# Pairing a minibinder with a strand edge and a greasy patch

An exposed β-strand edge and a hydrophobic patch ask different things of a binder. The strand needs backbone hydrogen bonds in the right register, while the patch needs nonpolar side chains of the right shape. This site, on a DUF6036 domain-containing protein from Bacteroidota, offered both side by side, and a 90-residue minibinder had to satisfy them at once.

Target sequence: MDISSEDVLQLLRSLNEHQVKYLLVGGMAGVVHGHIRTTLDMDLWIGNTHENTEAFVGALLDNEVIGAELLRTMPLIFDWTSVRFGKSGFEFDLGHSLKAFAATDFEQCHNRALIADYDGVPFRIIQLHDLIIEKKATARKKDLADLEELQRIWEEQERS

Starting binder: MIVTLSIEEDGKGRLSIKFGDKVKSVNLGLTEEELSELFKKDPKKAAEEVIDKVFSEDDPAFKDDKEPIIILLGILLANGAEEVKIHIKD

The predicted pose of the binder on its target:
């Protein structure tokens, strides 16, 4: 089964409708901040509370995710999970923490997040400076060009 | 931990699980369609059955938190995942 851009939009709508606390991070967040590249990934940092899990399950059920209700009984022991779907190679990452940020940092990062819009669907993205911190913590040598571009964009925003 | 579900030349699914440098894998004896139906019918039970074919009760990968891994894999495989990478906090 492959994930389409319309599937992503519908998930974002459902997350918003259920008031799920989340942040879009990773490569897709970089594109929103002006780093020009193609990405096949969606990376979600999800708030780590029981209330937020209930909201997330509701959003998943609206999107016909089979077995989503089982998440209600699952202990929150995972940092993050990466899933690859179909021949398209679309990757979906989600978790309660990042490399540079623990689950306890989520509220602060969420409070300073930006709101972006894609085809009329609002969504929250990690602030550019926090994204740079995360990229520094995860960047391999091959990712240095991405990090340098994000740093340049941030320095320009500070001058404005 | 990395879990991969692939289809072999005989048309049957192979479950491969990598943790650390160790890889365990087994041919499940079911076609892709049969596996899809099994996981969609009961994600948790299907995941329990396939994981039990790969791991013994004493396997270090599952000593403390077997059920959350089973639940997560069951959901993701029922919904068409082909590869799942799970990072558990150290």

All structures and outcomes here came from computational prediction, so real binding may differ.

In the starting model, the binder's fourth strand paired with the target's strand from Asp79 to Arg84. The binder's third helix lay across target Ile66, Leu70, Leu71, Met74 and Phe78. A script chose the swaps, and each trial was built on, and compared with, the best design so far.

## Trial 1: Ile75→Leu, Leu76→Ala, Ala81→Met

With these three swaps, predicted binding was sharply reduced. In the binder's third helix, Ile75 had rested on target Gly67, Leu70 and Leu71, and leucine lost Leu70. Shortening Leu76 gave up target Val83. In the following loop, the long Met81 reached target Ser82, Arg84 and Glu91, and the binder shifted. The new contacts apparently could not make up for the disturbed hydrophobic packing, though no single swap could be blamed.

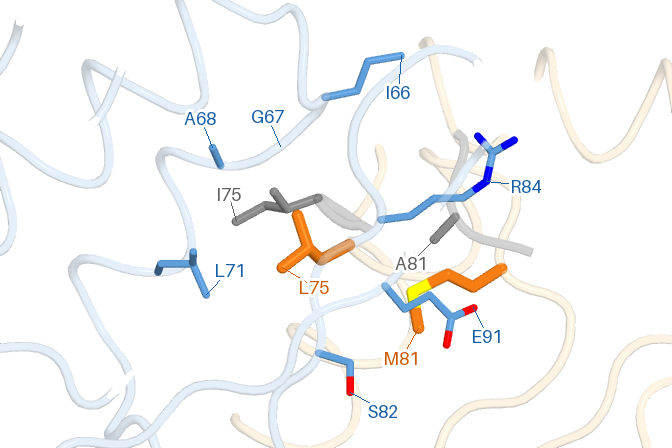
Ile75→Leu and Ala81→Met near target Gly67, Leu71, Ser82 and Arg84, with old side chains in gray, new ones in orange and target residues in blue. Here and below, any dashes link polar atoms that lie close in one sampled model; the text follows the consensus of the predictions, so the two can differ.

## Trial 2: Lys44→Met, Ala81→Val, Glu82→Asp

Predicted binding was greatly reduced by this set. The model could not place the binder reliably, leaving only the old contacts to reason from. Lys44, in the second helix, had grazed target Leu70, and Ala81 had brushed target Val83, Arg84 and Phe85. Glu82, on the pairing strand, had formed a salt bridge with target Arg84. A branched valine may have crowded the loop, but the cause remained uncertain.

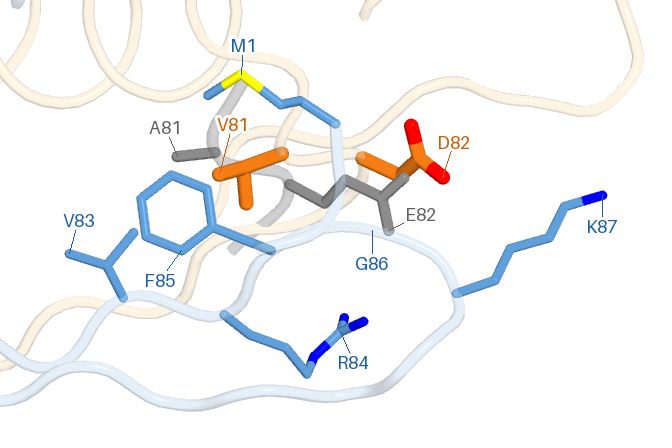
Glu82→Asp and Ala81→Val, overlaid on the earlier pose beside target Val83, Arg84 and Phe85.

## Trial 3: Glu82→Lys, Ile88→Val

This pair left predicted binding essentially unchanged, and the starting design stayed in place. Reversing the charge at binder position 82 removed its salt bridge to target Arg84 but preserved the backbone hydrogen bond, suggesting that this salt bridge was dispensable. Farther along the strand, the smaller Val88 still reached target Phe78.

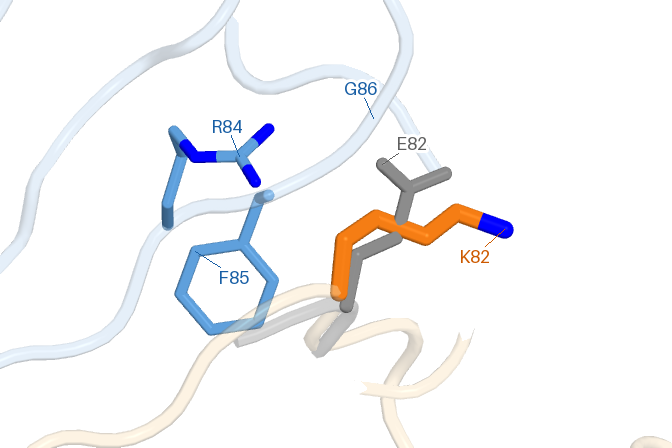
Glu82→Lys beside target Arg84, Phe85 and Gly86.

## Trial 4: Glu83→Gln, Val84→Gln

Two glutamines in the pairing strand greatly reduced predicted binding. Binder Glu83 had held target Arg84 through both its backbone and a salt bridge, while binder Val84 had only skimmed target Thr81, Ser82 and Val83. No dependable pose emerged. Valine favors β-strands, so losing it may have unsettled the strand, although the lost charge was not tested separately here.

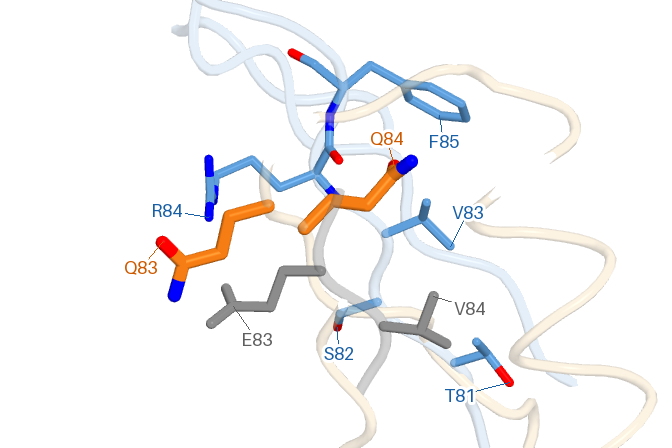
Glu83→Gln and Val84→Gln, superimposed on the earlier pose along target Thr81 to Phe85.

## Trial 5: Ala81→Ser, Lys89→Asn

Predicted binding was reduced with these two swaps. The polar Ser81 no longer brushed target Phe85. Near the binder's C-terminus, Lys89 had lain against target Asp79, which the shorter, neutral asparagine hardly reached. Binder Glu82 also lost its backbone hydrogen bond to target Arg84, so the pairing seemed to loosen at both ends.

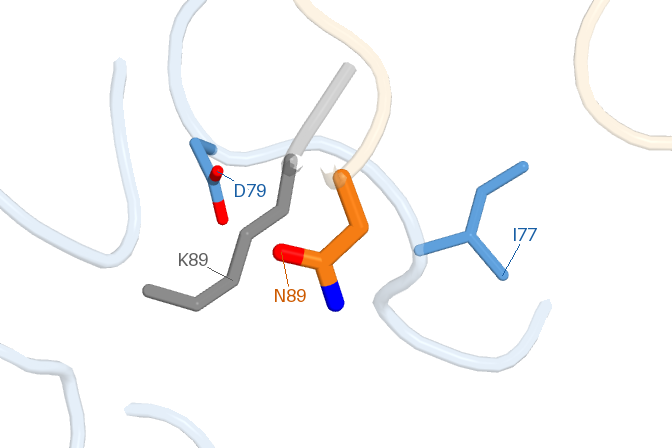
Lys89→Asn near target Ile77 and Asp79.

## Trial 6: Ala81→Asn, Glu82→His, Glu83→Asp

Changing these consecutive residues left predicted binding much reduced. They spanned the entry to the pairing strand, where both glutamates had bonded to target Arg84, and the variant had no trustworthy placement. Asparagine and aspartate are poor strand formers, which may have mattered. Every replacement of binder Ala81 had so far accompanied a loss, always alongside other swaps.

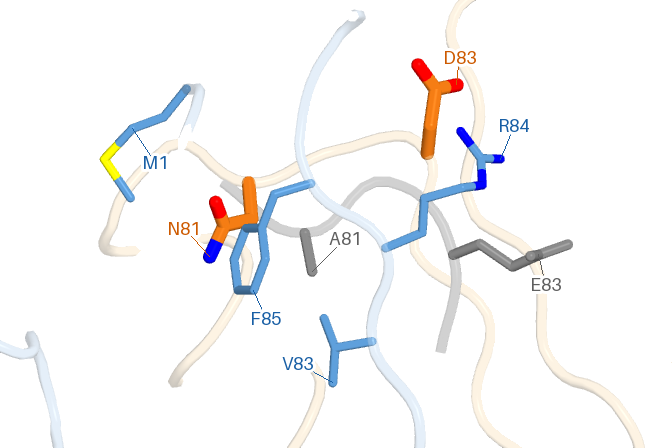
Ala81→Asn and Glu83→Asp, laid over the earlier pose near target Val83, Arg84 and Phe85.

## Trial 7: Asp65→Glu, Ala78→Val

These modest enlargements brought a large reduction in predicted binding. Both sat in the third helix, where Asp65 had touched target Ile77 and Ala78 had fitted against target Ile66. The model found no convincing arrangement. Valine is bulkier than alanine and less comfortable in a helix, making it a plausible but unproven culprit.

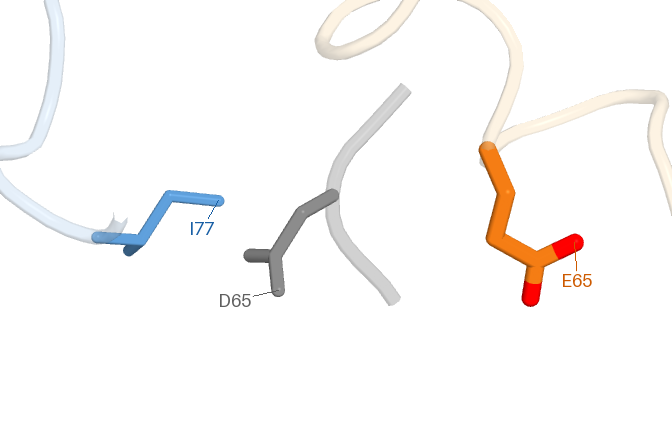
Asp65→Glu, overlaid on the earlier pose next to target Ile77.

## Trial 8: Pro68→Asp, Gly80→Lys

With both swaps made, predicted binding was sharply reduced. Pro68, early in the third helix, had nestled among target Met74, Pro75, Ile77 and Phe78. Gly80, in the loop after that helix, had lain near target Phe85 and Gly86. The new pose was too uncertain to read. A charge may have been costly in the greasy patch, or the loop may have needed glycine's backbone freedom.

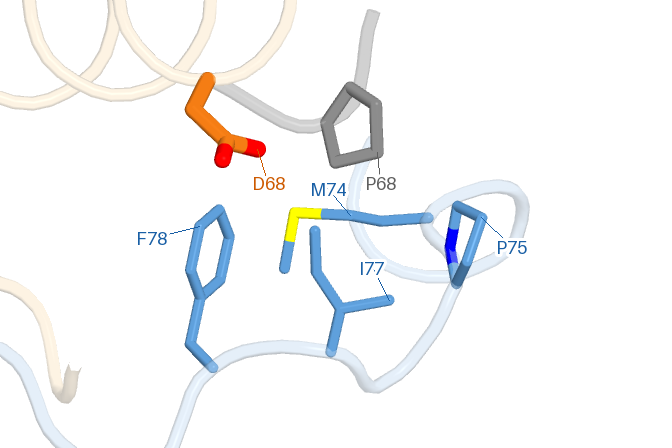
Pro68→Asp, placed on the earlier pose among target Met74, Pro75, Ile77 and Phe78.

## Trial 9: Ala78→Phe, Lys85→Ser

Here predicted binding was heavily reduced. Binder Lys85 had paired with target Ser82 through its backbone, which serine could in principle also do. Phenylalanine, however, put a large ring where Ala78 had met target Ile66. With no reliable pose, crowding was only an inference, but it also fitted the valine result in trial 7.

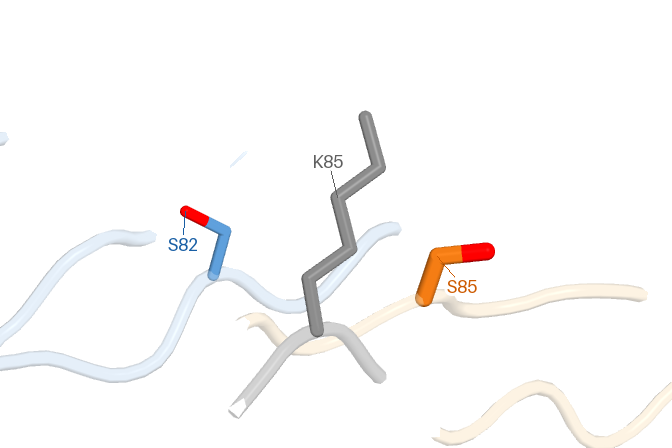
Lys85→Ser, superimposed on the earlier pose opposite target Ser82.

## Trial 10: Val23→Glu, Glu82→Arg

This pair improved predicted binding and became the best design so far. Position 23, in the binder's third strand, made no lasting target contact in either form. Arg82 gave up the salt bridge but kept the backbone hydrogen bond to target Arg84, and binder Gly80 gained a backbone bond to target Gly86. That extended pairing may have helped, although the contacts did not reveal which swap produced it.

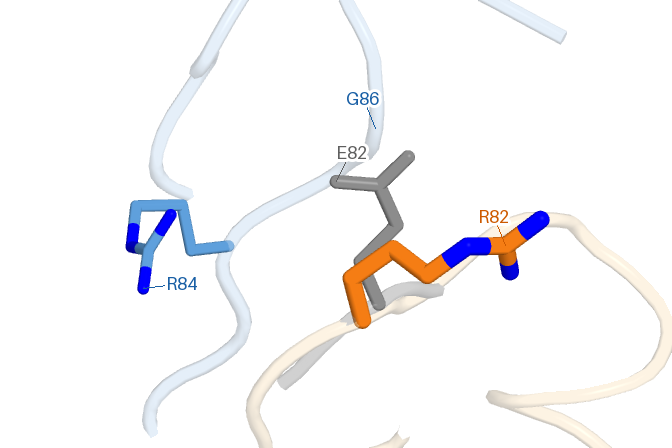
Glu82→Arg beside target Arg84 and Gly86.

## Trial 11: Asp65→Tyr, Glu67→Lys, Arg82→Ile

Predicted binding was improved by these three swaps, and all were carried forward. In the third helix, Tyr65 kept the contact with target Ile77. Glu67 had made no persistent contact, whereas Lys67 lay against target Thr73 and hydrogen-bonded to its backbone. Ile82 retained the strand pairing and added packing against target Arg84 and Gly86.

Isoleucine suits a β-strand and can rest on the nonpolar stem of an arginine, so both the helix and the strand offered plausible gains. Some packing was lost elsewhere, including binder Lys40 on target Ile66.

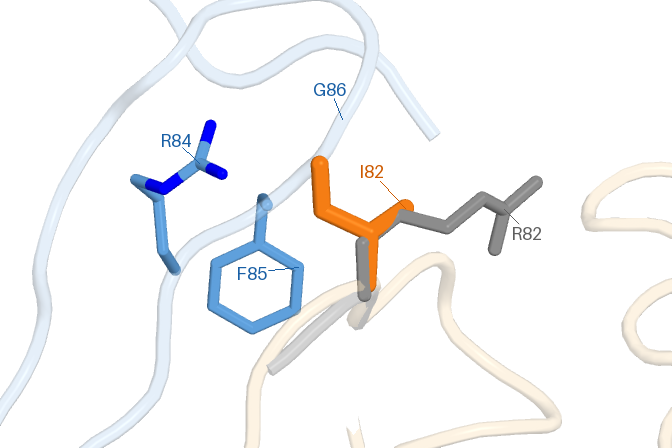
Arg82→Ile near target Arg84, Phe85 and Gly86.

## Trial 12: Ile69→Val, Glu83→Ser

Predicted binding was about the same after these swaps, and neither was kept. Helix position 69 had no regular target contact before or after. Ser83 lost the salt bridge and packing with target Arg84 but retained the backbone bond. As at position 82, the backbone seemed to matter more than the charge, which in hindsight made Val84→Gln the likelier problem in trial 4.

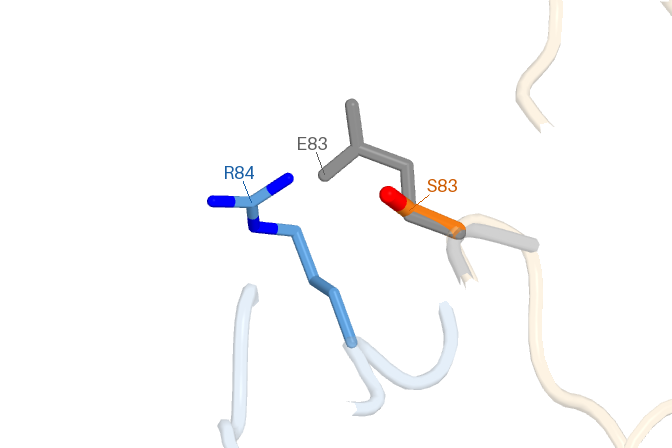
Glu83→Ser next to target Arg84.

## Trial 13: Lys40→Trp, Gly80→Met, Val84→Asn

This combination greatly reduced predicted binding. Lys40, in the first helix, had only grazed target Ile66, Gly80 had bonded to the backbone of target Gly86, and Val84 had sat lightly against the target strand. No credible pose remained. Tryptophan may have been too large, but the variant also repeated two features of earlier losses: a side chain at position 80 and a polar residue at 84.

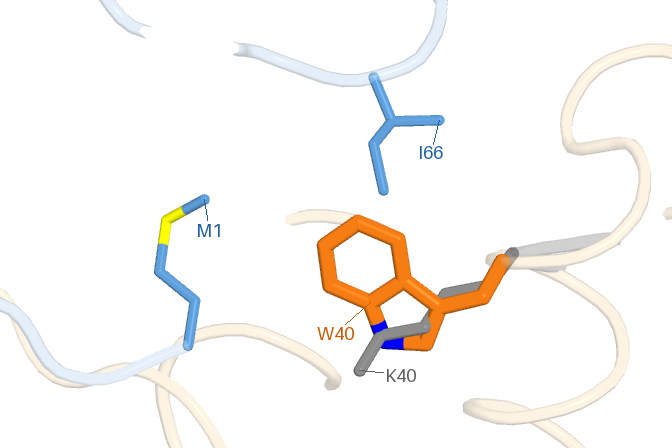
Lys40→Trp, laid over the earlier pose near target Met1 and Ile66.

## Trial 14: Pro68→Leu, Asn79→Val, His87→Trp

A steep reduction in predicted binding followed these swaps. Binder Pro68 had touched target Met74, Pro75 and Ile77, and His87 had paired with target Asp79 and Trp80. Asn79, at the end of the third helix, had packed against target Met1, Val65 and Ile66 and hydrogen-bonded to the Ile66 backbone. Valine's side chain cannot make that bond, and the other replacements added bulk. The model could not settle on a pose, so these explanations stayed tentative.

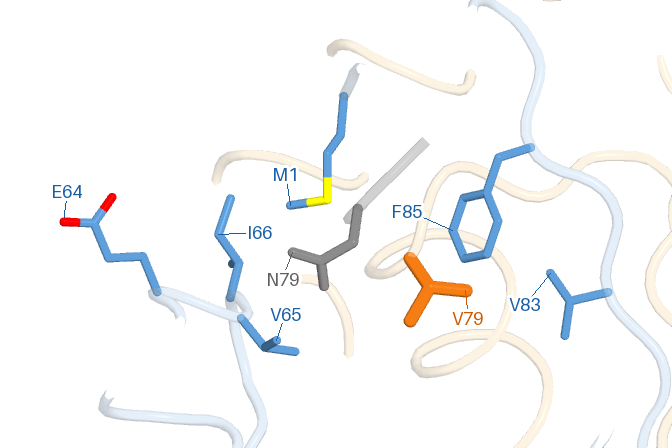
Asn79→Val, overlaid on the earlier pose beside target Met1, Val65 and Ile66.

## Trial 15: Lys40→Tyr, Pro68→Phe, His87→Ile

Predicted binding was much reduced with this set. It put aromatic rings where binder Lys40 had approached target Ile66 and where Pro68 had met target Met74 and Pro75. It also removed the His87 ring that had lain on target Trp80. The binder could not be positioned with any certainty. As with leucine in trial 14, position 68 may have lacked room.

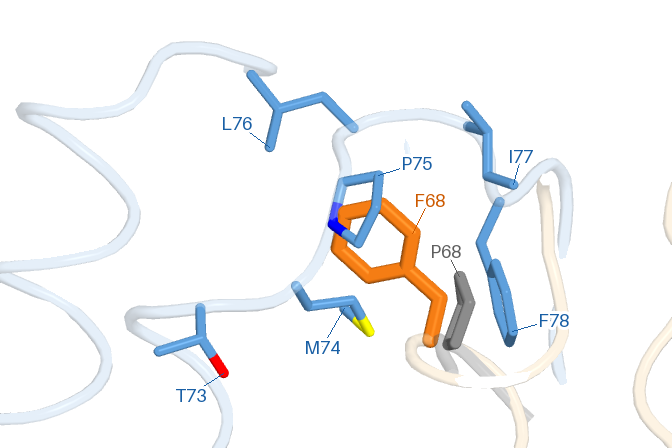
Pro68→Phe, placed on the earlier pose beside target Met74, Pro75, Ile77 and Phe78.

## Trial 16: Leu5→Phe, Pro68→Ser, His87→Ser

Together these swaps improved predicted binding, and they were kept. Position 5, in the binder's first strand, had no lasting target contact either way. Ser68 touched only target Met74, while binder Asp64 picked up target Pro75 and Lys40 regained target Ile66. Ser87 lost the packing on target Trp80 but kept its backbone bonds to Asp79 and Trp80.

Smaller side chains may have let the binder settle better. Serine's tolerance at position 68 suggested that size or charge, more than the loss of proline, could have mattered in earlier variants. An indirect effect of Phe5 could not be excluded.

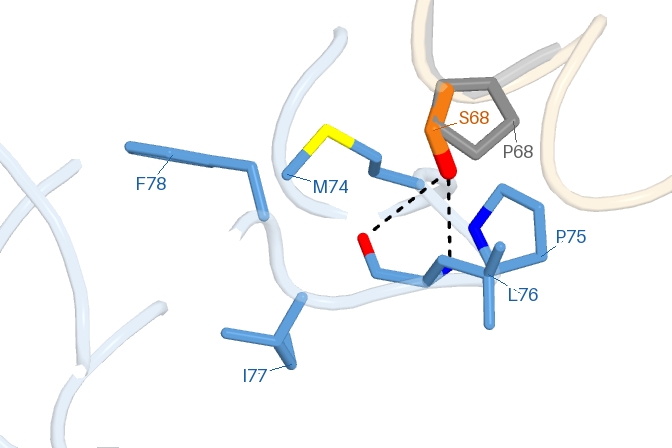
Pro68→Ser near target Met74, Pro75, Ile77 and Phe78.

## What this target wants from a binder

The design from trial 16 was the best overall, with a confidently modelled interface and greatly improved predicted binding over the start. It carried Phe5, Glu23, Tyr65, Lys67, Ser68, Ile82 and Ser87.

Final binder: MIVTFSIEEDGKGRLSIKFGDKEKSVNLGLTEEELSELFKKDPKKAAEEVIDKVFSEDDPAFKDYKKSIIILLGILLANGAIEVKISIKD

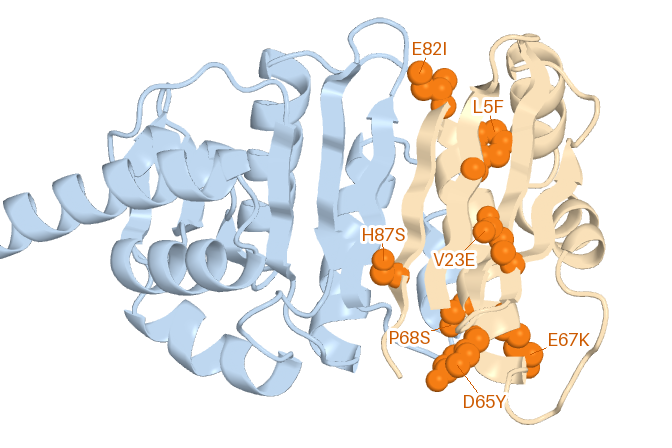
The final complex, with the target in pale blue, the binder in pale orange and side chains that differ from the start as orange spheres.

The predictions favored an intact backbone pairing, with binder positions 82, 83, 85 and 87 bonded to target Arg84, Ser82, Trp80 and Asp79. Salt bridges to Arg84 appeared individually dispensable. The best design had strand-friendly Ile82 and Val84, a small Ser87, and Lys89 against target Asp79.

On the helix, they favored aliphatic side chains at binder positions 71, 72, 75 and 76, covering target Leu70, Leu71, Met74, Phe78 and Val83. A small Ala78 and a hydrogen-bonding Asn79 suited target Ile66, while Lys67 and a small, uncharged residue at 68 suited the loop around target Met74 and Pro75.

The predictions argued against bulk at binder positions 40, 68 and 78, charge at 68, polar residues at 84, and replacing Gly80 or Ala81 in the connecting loop. Because every swap was tested in combination, these remained patterns across variants, with no single substitution isolated as the cause.